Interviewer: The target is a phage tail protein from Rhodobacterales: MTQLVLNALTDHYNRLRLQCYVVPGITQADGGPLEIYYDPPTNAQGNEIQTRAKGNTALTTLYTVLLLAKDKDGNRLFDDSAGTVQALTENVPGRVLTGIAAAIMTFSDGAKLGNSSSPAPTPDLSTG

The starting antibody Fv, with heavy (HC) and light (LC) chains each numbered sequentially, is: VH: EVQLLESGGGLVQPGGSLRLSCAASGFTFSSSNMSWVRQAPGKGLEWVSAIDGSGGTTYYADSVKGRFTISRDNSKNTLYLQMNSLRAEDTAVYYCAKGKFMFDYWGQGTLVTVSS VL: DIQMTQSPSSLSASVGDRVTITCRASQSIYNRLNWYQQKPGKAPKLLIYAASILQSGVPSRFSGSGSGTDFTLTISSLQPEDFATYYCQQFDFRSGSTFGQGTKVEIK

Backbone model:
Amino acid sequence: MTQLVLNALTDHYNRLRLQCYVVPGITQADGGPLEIYYDPPTNAQGNEIQTRAKGNTALTTLYTVLLLAKDKDGNRLFDDSAGTVQALTENVPGRVLTGIAAAIMTFSDGAKLGNSSSPAPTPDLSTG
Amino acid sequence: EVQLLESGGGLVQPGGSLRLSCAASGFTFSSSNMSWVRQAPGKGLEWVSAIDGSGGTTYYADSVKGRFTISRDNSKNTLYLQMNSLRAEDTAVYYCAKGKFMFDYWGQGTLVTVSS
Amino acid sequence: DIQMTQSPSSLSASVGDRVTITCRASQSIYNRLNWYQQKPGKAPKLLIYAASILQSGVPSRFSGSGSGTDFTLTISSLQPEDFATYYCQQFDFRSGSTFGQGTKVEIK
């Protein structure tokens, strides 16, 4: 029973991985859209984000993007270096980061809800 | 520019072994997932195997598990496929492809023929 | 295991025709579906990823649609260089990728 339920839950999670958010109004050097890929956040990831952010809302947004944003083949986009953190903090508009973090936190489960994504409320990973 | 060049194909008898290589250039090889995809003559595409950038995680199609081994040497920018216990149904053009989930760059392929 | 079924297996069409190819997954894959074009003697070329996003350098007459289980590749006005075989491909994080069996588009 326990293993059958775990398999169902993890199969569900694996089917929802690598969703895509097209960042409005931003293009890459080749003229294509800026695309951010992500998995549904896990409790472990939520705990890591909250540990780093210590309840600061702006840091919660930053670490949501830093830790969870991926490229189209599933690799993390950002490393943990001080230079990357500083660039995201100082050289990227906060509203852009908030939009990405909101997309990650409101991930689609295949229902039509993903098509109605207004900017989500502030991401909250304190409980997972 | 991304370039992938396969080598090591040829004629081999059933039960034999063959090692394919793929030389990669034009991208950071050690950061990229890589795959092998094959195509039997006159047939469709079949994914064979994938490996993550570090080489720590490997994936295999059921049809090749236990017989094929994917590996990489990041110091040489080279992907490998060791094929053992070959069968006639392994006859195909083998493509090296950049990626695990989507294959945005492909080599020209190398033909493997398994025949008595 | 996720099965991918393409329709039709082949079709004949004339330059200028609208061509529609479908791909069905045996269970929901959301938008984790890619389309490839392959010409004889050549490697496949990625056309569309994430069901609907056009790869850089691919002509705008190609489009993809669908989500969940049913997906469509459309060529709005067929050109001579579009006669090829088209494959859909899904990916799964546990077991890797599955391709559809292909759809050959031939000149009428």

Designer: Every structure and binding effect here is a computer prediction, not a measurement.

Interviewer: Do HC Ser31Thr and LC Gln27Leu do anything to binding at all?

Designer: Not really; they are predicted to be neutral, and neither is kept. In CDR-H1, threonine only grazes target Asn75, as serine does. In CDR-L1, leucine gives up a faint contact with target Arg15. The pose shifts, but both positions seem peripheral.

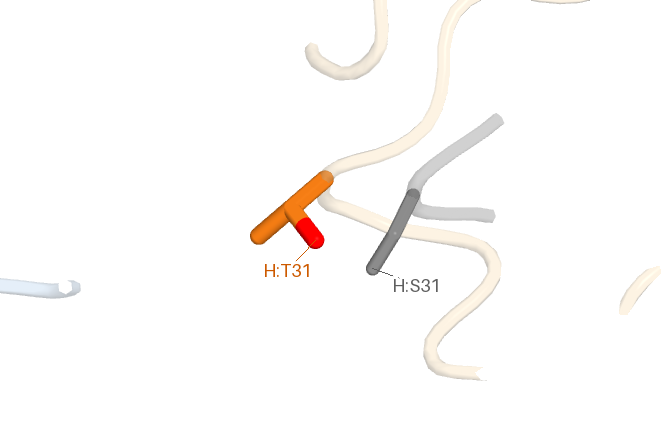
HC Ser31Thr, with no target residue near enough to draw; close-ups show old side chains gray, new ones orange and target residues blue. In every panel, a dashed line is a polar contact in that particular model; the discussion ignores those that don't recur across predictions.

Interviewer: Does HC Phe101Ile with LC Ser56Gln retain, exceed or fall short of the starting design's binding?

Designer: It is predicted to exceed it, becoming the best design so far. In CDR-H3, isoleucine preserves the packing against target Leu18 and Asp73 and the backbone hydrogen bond to Asp73. In CDR-L2, the longer glutamine rests against target Asp30, which serine hardly reaches, while LC Phe91 leaves target Leu18. Either substitution could be responsible.

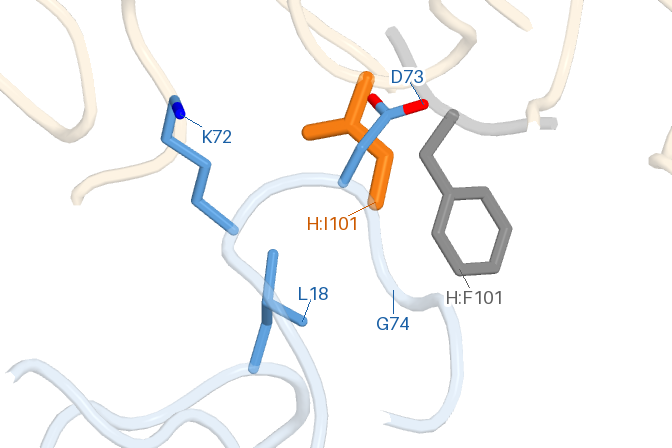
HC Phe101Ile beside target Leu18, Lys72, Asp73 and Gly74.

Interviewer: Should I expect HC Gly99Tyr and LC Tyr30Ile to leave binding intact, or change it?

Designer: Expect a large change for the worse, so both are dropped. Beforehand, HC Gly99 in CDR-H3 brushes target Asp73, and LC Tyr30 in CDR-L1 lies against target Gln19 and Leu113. Afterward, no reliable pose emerges. Perhaps a ring cannot fit where glycine sits.

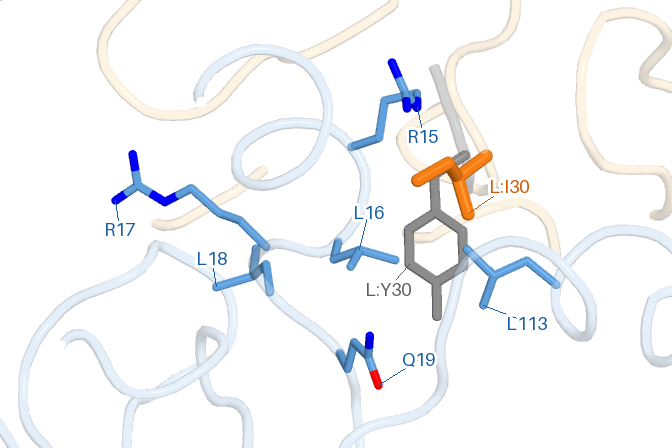
LC Tyr30Ile, laid onto the earlier design's pose, near target Arg15, Gln19 and Leu113.

Interviewer: Evaluate HC Ile101Lys with LC Phe93Trp: better binder, worse or equivalent?

Designer: A far worse predicted binder, and it is discarded. HC Ile101 contacts target Leu18 and Asp73, and LC Phe93 in CDR-L3 contacts target Asn14 and Arg17. The candidate cannot be placed confidently, so I can only suspect that a charge beside leucine, or the larger ring, fits poorly.

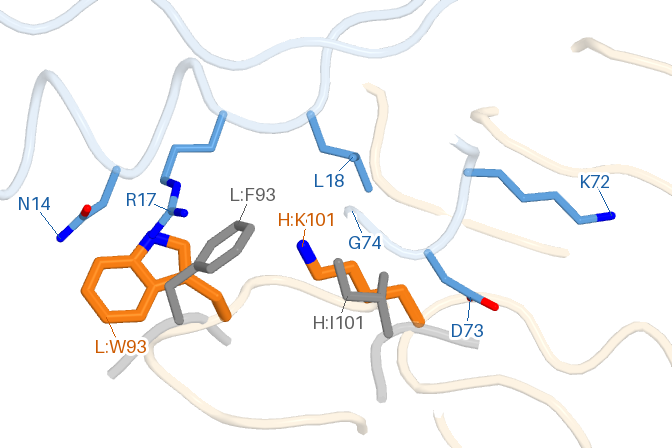
HC Ile101Lys and LC Phe93Trp with target Asn14, Arg17, Leu18 and Asp73.

Interviewer: Is binding gained or reduced with HC Lys100Gly and LC Tyr30Trp?

Designer: Gained, by prediction, and both carry forward. Glycine keeps the CDR-H3 backbone hydrogen bond to target Asp73, which needs no lysine side chain. Tryptophan loses tyrosine's packing on target Gln19 and Leu113 and finds no lasting partner. As the pose shifts, HC Asn33 adds a backbone hydrogen bond to target Asn75, which may help, though HC Ile101 leaves target Leu18.

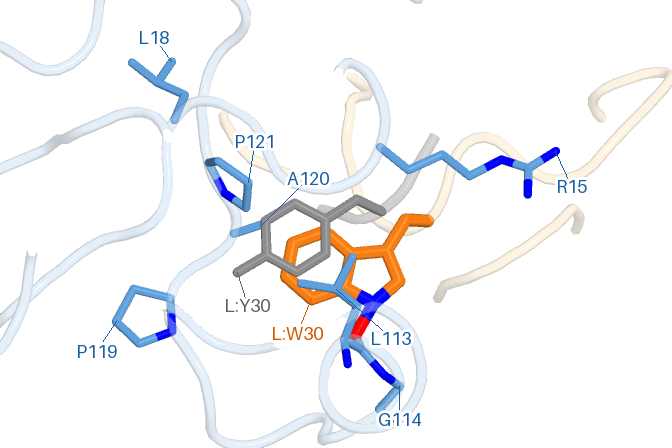
LC Tyr30Trp near target Arg15, Leu18, Leu113 and Pro119.

Interviewer: Do LC Tyr49Arg and LC Phe91Leu affect binding at all?

Designer: Yes, they greatly weaken predicted binding, and neither stays. Framework residue LC Tyr49 lies against target Lys72, whereas LC Phe91 in CDR-L3 has no stable contact. The new pose is uncertain, but arginine beside lysine could bring charge repulsion.

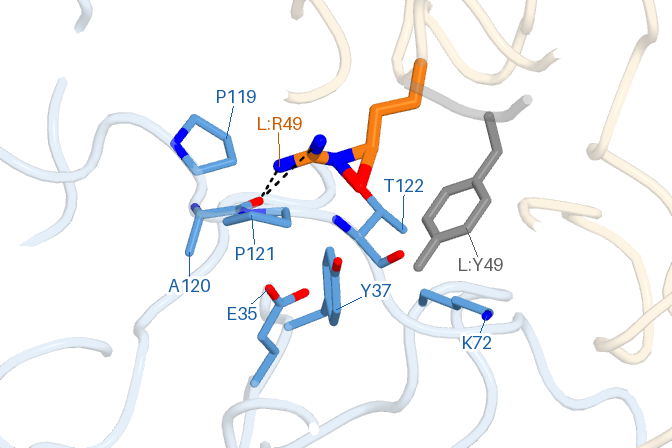
LC Tyr49Arg near target Glu35, Tyr37 and Lys72.

Interviewer: Does HC Thr57Ser with LC Phe93Trp match, exceed or fall short of the best design so far?

Designer: It falls far short in predicted binding and is set aside. HC position 57, in CDR-H2, has no steady partner either way. Tryptophan still meets target Asn14 and Arg17, but the pose moves, and LC Arg32 loses its packing on target Arg15 and its hydrogen bonds to the Arg15 and Arg17 backbone. The bigger ring may be displacing that network.

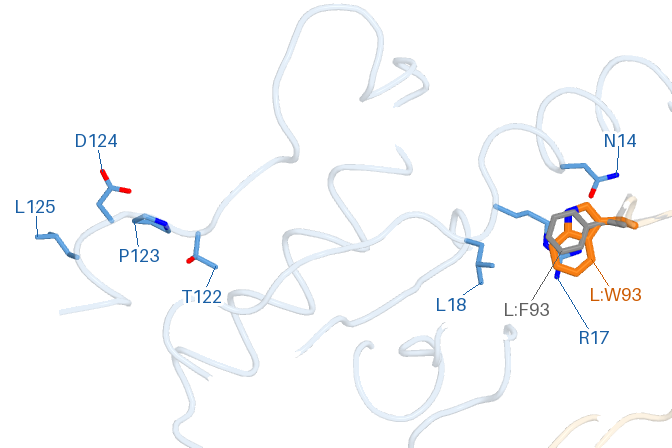
LC Phe93Trp beside target Asn14, Arg17, Leu18 and Leu125.

Interviewer: Will LC Tyr49Arg with LC Phe93Gly leave binding intact, or change it?

Designer: It is predicted to change it, much for the worse, so neither is kept. The rings that meet target Lys72, Asn14 and Arg17 are gone, and no trustworthy pose remains. Both candidates with LC Arg49 fare badly, though neither isolates it.

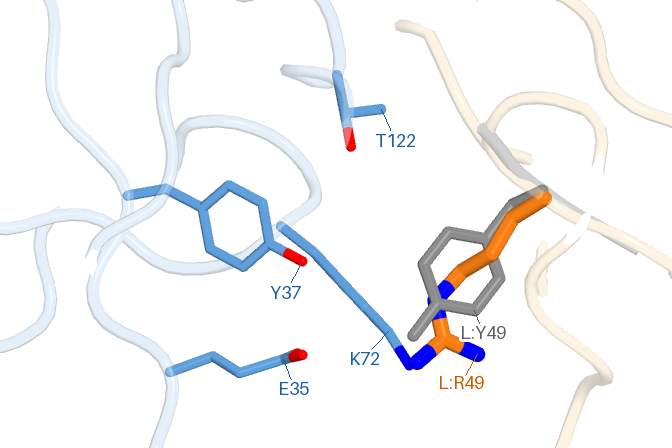
LC Tyr49Arg, laid onto the earlier design's pose, with target Glu35, Tyr37, Lys72 and Thr122.

Interviewer: How about HC Ser32Tyr with HC Gly100Asn: better, worse or equivalent?

Designer: A better predicted binder, and now the best design so far. In CDR-H1, tyrosine packs against target Asn75, which serine only skims, while asparagine maintains the backbone bond to target Asp73. The pose adjusts, returning HC Ile101 to target Leu18 and costing LC Arg32 its packing on target Arg15. The added heavy-chain packing plausibly helps, but the credit belongs to the pair.

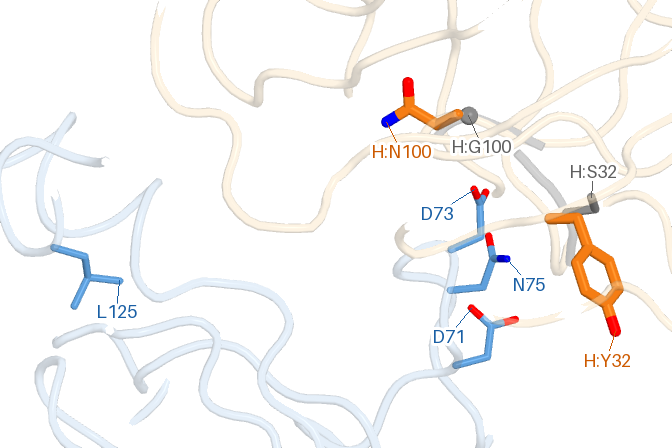
HC Gly100Asn and HC Ser32Tyr with target Asp71, Asp73, Asn75 and Leu125.

Interviewer: Is binding gained or reduced with HC Ile101Tyr and LC Arg32Met?

Designer: Sharply reduced in the prediction, so both are rejected. LC Arg32, in CDR-L1, hydrogen-bonds to the backbone of target Asn14, Arg15 and Arg17, which methionine's side chain cannot reproduce. Tyrosine might also crowd target Leu18 and Asp73. Without a dependable pose, both explanations are inferences.

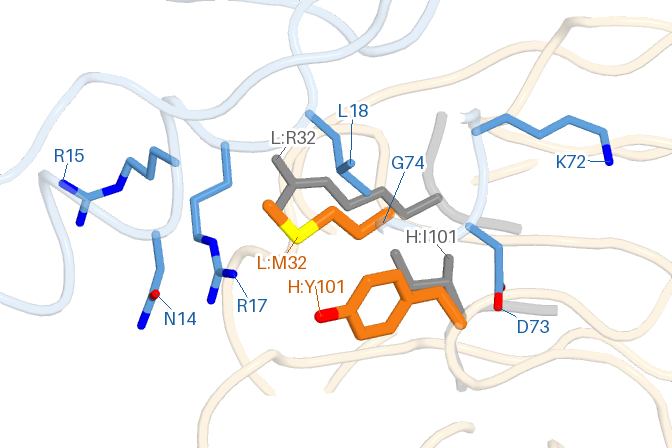
HC Ile101Tyr and LC Arg32Met with target Asn14, Arg15, Arg17, Leu18 and Asp73.

Interviewer: Do HC Ile101His and HC Met102Tyr do anything to binding?

Designer: Yes, they are expected to weaken it severely, and are dropped. The existing CDR-H3 pair covers target Leu18, Lys72 and Asp73, with both backbones bonding to Asp73. The candidate has no convincing pose; two rigid rings may fit less well than aliphatic side chains.

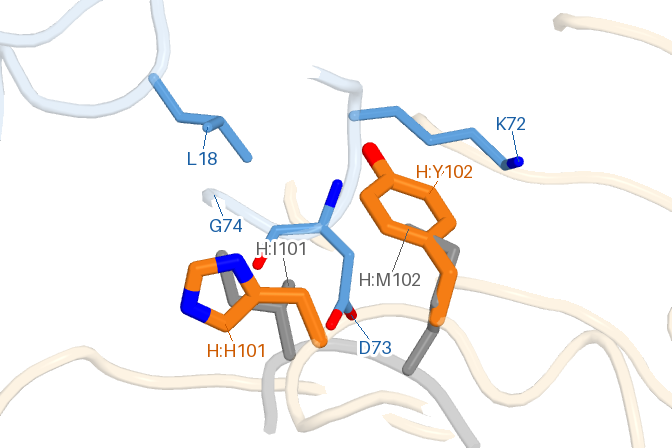
HC Ile101His and HC Met102Tyr beside target Leu18, Lys72, Asp73 and Gly74.

Interviewer: Does HC Ile101Arg with LC Arg94His retain, exceed or fall short of the binding of the best design so far?

Designer: It is computed to fall far short, and is not kept. HC Arg101 holds target Asp73 but loses Leu18 and brings positive charge close to Arg17. In CDR-L3, histidine trades a salt bridge with target Asp11 for a glancing contact with Arg17. The shifted pose gains contacts, including a salt bridge from HC Asp104 to target Lys72, but they apparently cannot compensate.

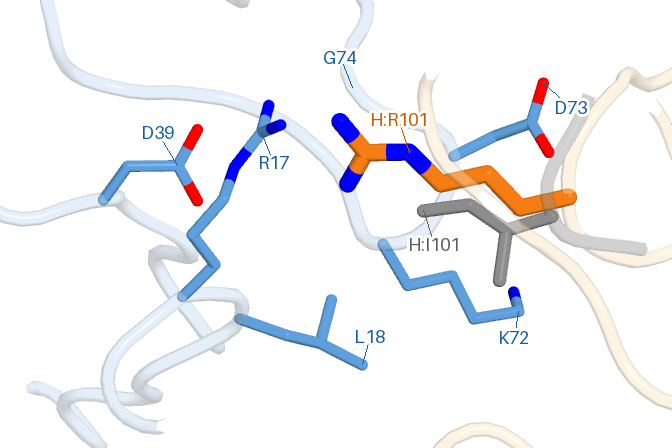
HC Ile101Arg near target Arg17, Leu18, Lys72 and Asp73.

Interviewer: Should I expect HC Asn33Lys and LC Arg32Thr to preserve binding, or change it?

Designer: Expect much weaker binding; neither carries forward. HC Asn33 in CDR-H1 hydrogen-bonds to target Asp73 and Asn75, while LC Arg32 holds the target backbone around Arg15. No pose is reliable, but lysine lacks asparagine's side-chain acceptor, and threonine probably lacks arginine's reach.

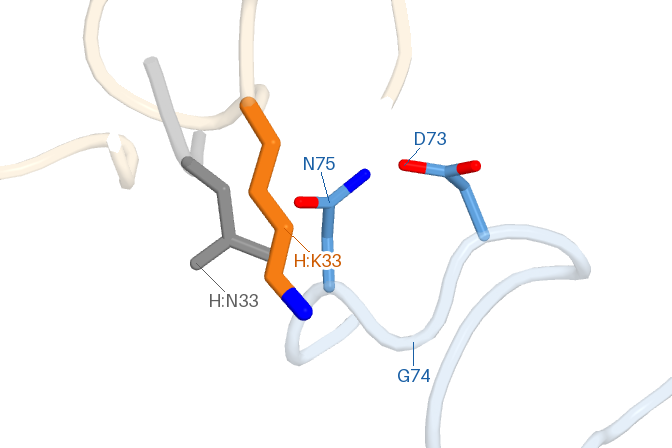
HC Asn33Lys beside target Asp73, Gly74 and Asn75.

Interviewer: Evaluate HC Tyr32Phe with LC Tyr49Leu: better, worse or equivalent?

Designer: Far worse, as modelled, so both tyrosines stay. Phenylalanine still meets target Asn75, leucine still meets target Lys72, and the shifted pose even adds packing elsewhere. The contacts do not explain this loss.

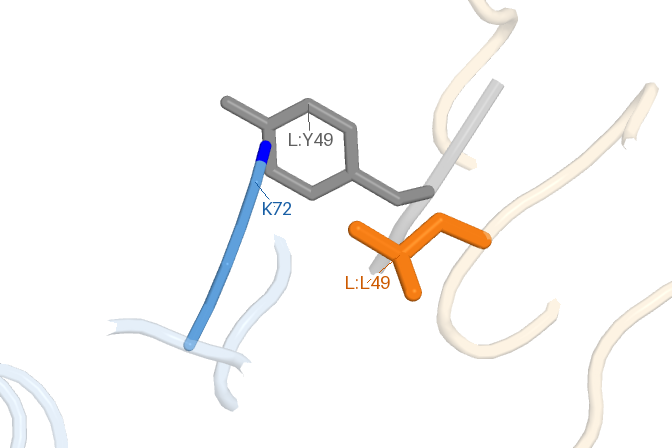
LC Tyr49Leu beside target Lys72.

Interviewer: Is binding gained or reduced when HC Tyr32Phe comes with LC Phe93Ala?

Designer: Greatly reduced, by prediction, and the candidate is dropped. Phenylalanine keeps target Asn75, but alanine loses target Arg17 and scarcely reaches Asn14. The pose moves and adds contacts, including a hydrogen bond from LC Tyr49 to target Lys72. The missing ring is a plausible cause, though the missing HC Tyr32 hydroxyl could matter too.

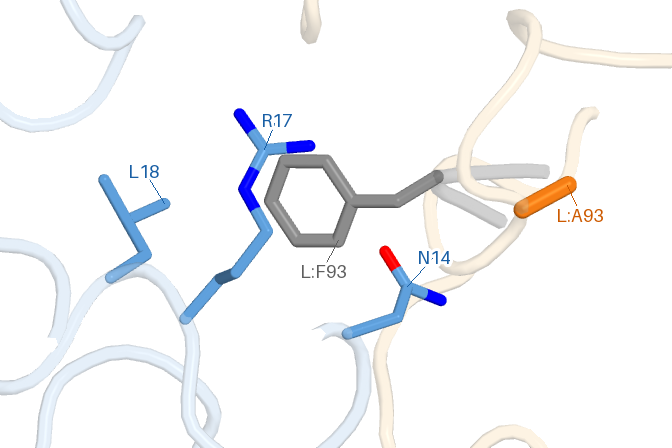
LC Phe93Ala with target Asn14, Arg17 and Leu18.

Interviewer: Do HC Met102Asn and LC Trp30Gly make any difference?

Designer: Yes, predicted binding is far weaker, so neither is adopted. In the best design so far, methionine lies against target Lys72 and tryptophan against target Arg15. The smaller replacements yield no credible pose, perhaps because they offer those long side chains too little nonpolar surface.

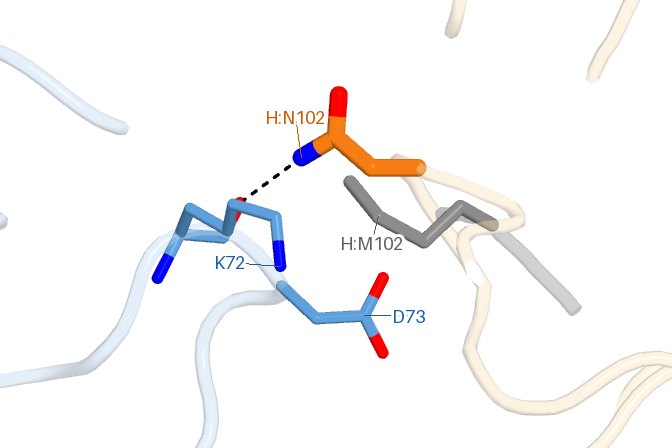
HC Met102Asn beside target Lys72 and Asp73.

Interviewer: Does LC Arg32Glu with LC Arg94Ser match, exceed or fall short of the best design so far?

Designer: Its predicted binding falls far short, so both arginines stay. Glutamate abandons the backbone of target Asn14, Arg15 and Arg17 for a salt bridge with Lys112. Serine swaps the target Asp11 salt bridge for a hydrogen bond to Asn14. In the altered pose, LC Trp30 meets target Lys112 and Leu113, but the new contacts seem poor replacements.

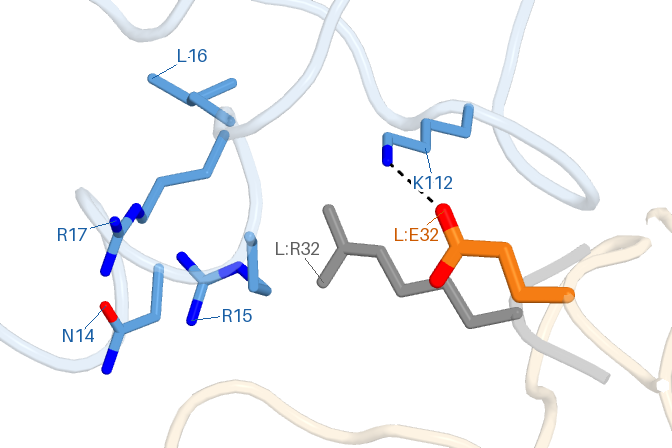
LC Arg32Glu with target Asn14, Arg15, Arg17 and Lys112.

Interviewer: Which design is best overall?

Designer: The one carrying HC Ser32Tyr, Lys100Asn and Phe101Ile, with LC Tyr30Trp and Ser56Gln: VH: EVQLLESGGGLVQPGGSLRLSCAASGFTFSSYNMSWVRQAPGKGLEWVSAIDGSGGTTYYADSVKGRFTISRDNSKNTLYLQMNSLRAEDTAVYYCAKGNIMFDYWGQGTLVTVSS VL: DIQMTQSPSSLSASVGDRVTITCRASQSIWNRLNWYQQKPGKAPKLLIYAASILQQGVPSRFSGSGSGTDFTLTISSLQPEDFATYYCQQFDFRSGSTFGQGTKVEIK

It is predicted to bind far better than the start, with moderate confidence in its interface.

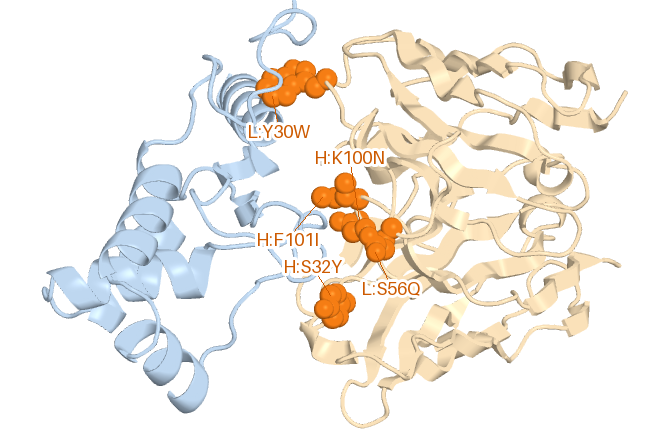
The final complex, with the target pale blue, the binder pale orange and side chains differing from the start as orange spheres.

Interviewer: What does this target want from a binder?

Designer: The predictions favor holding two patches. At the target loop from Lys72 to Asn75, they favor hydrogen bonds from HC Asn33 and the backbone of HC positions 100 to 102. Packing comes from HC Tyr32 on target Asn75, HC Met102 and LC Tyr49 on target Lys72, and a nonpolar HC Ile101 spanning target Asp73 and Leu18.

At the target stretch from Asp11 to Arg17, they favor two arginines, LC Arg32 for hydrogen bonds to the backbone and LC Arg94 for the salt bridge, with aromatic packing from LC Trp30 and Phe93.

They disfavor replacing those arginines, putting positive charge at HC 101 or LC 49, and enlarging or shrinking LC Phe93. Because the substitutions come in pairs, each single-position preference remains an inference.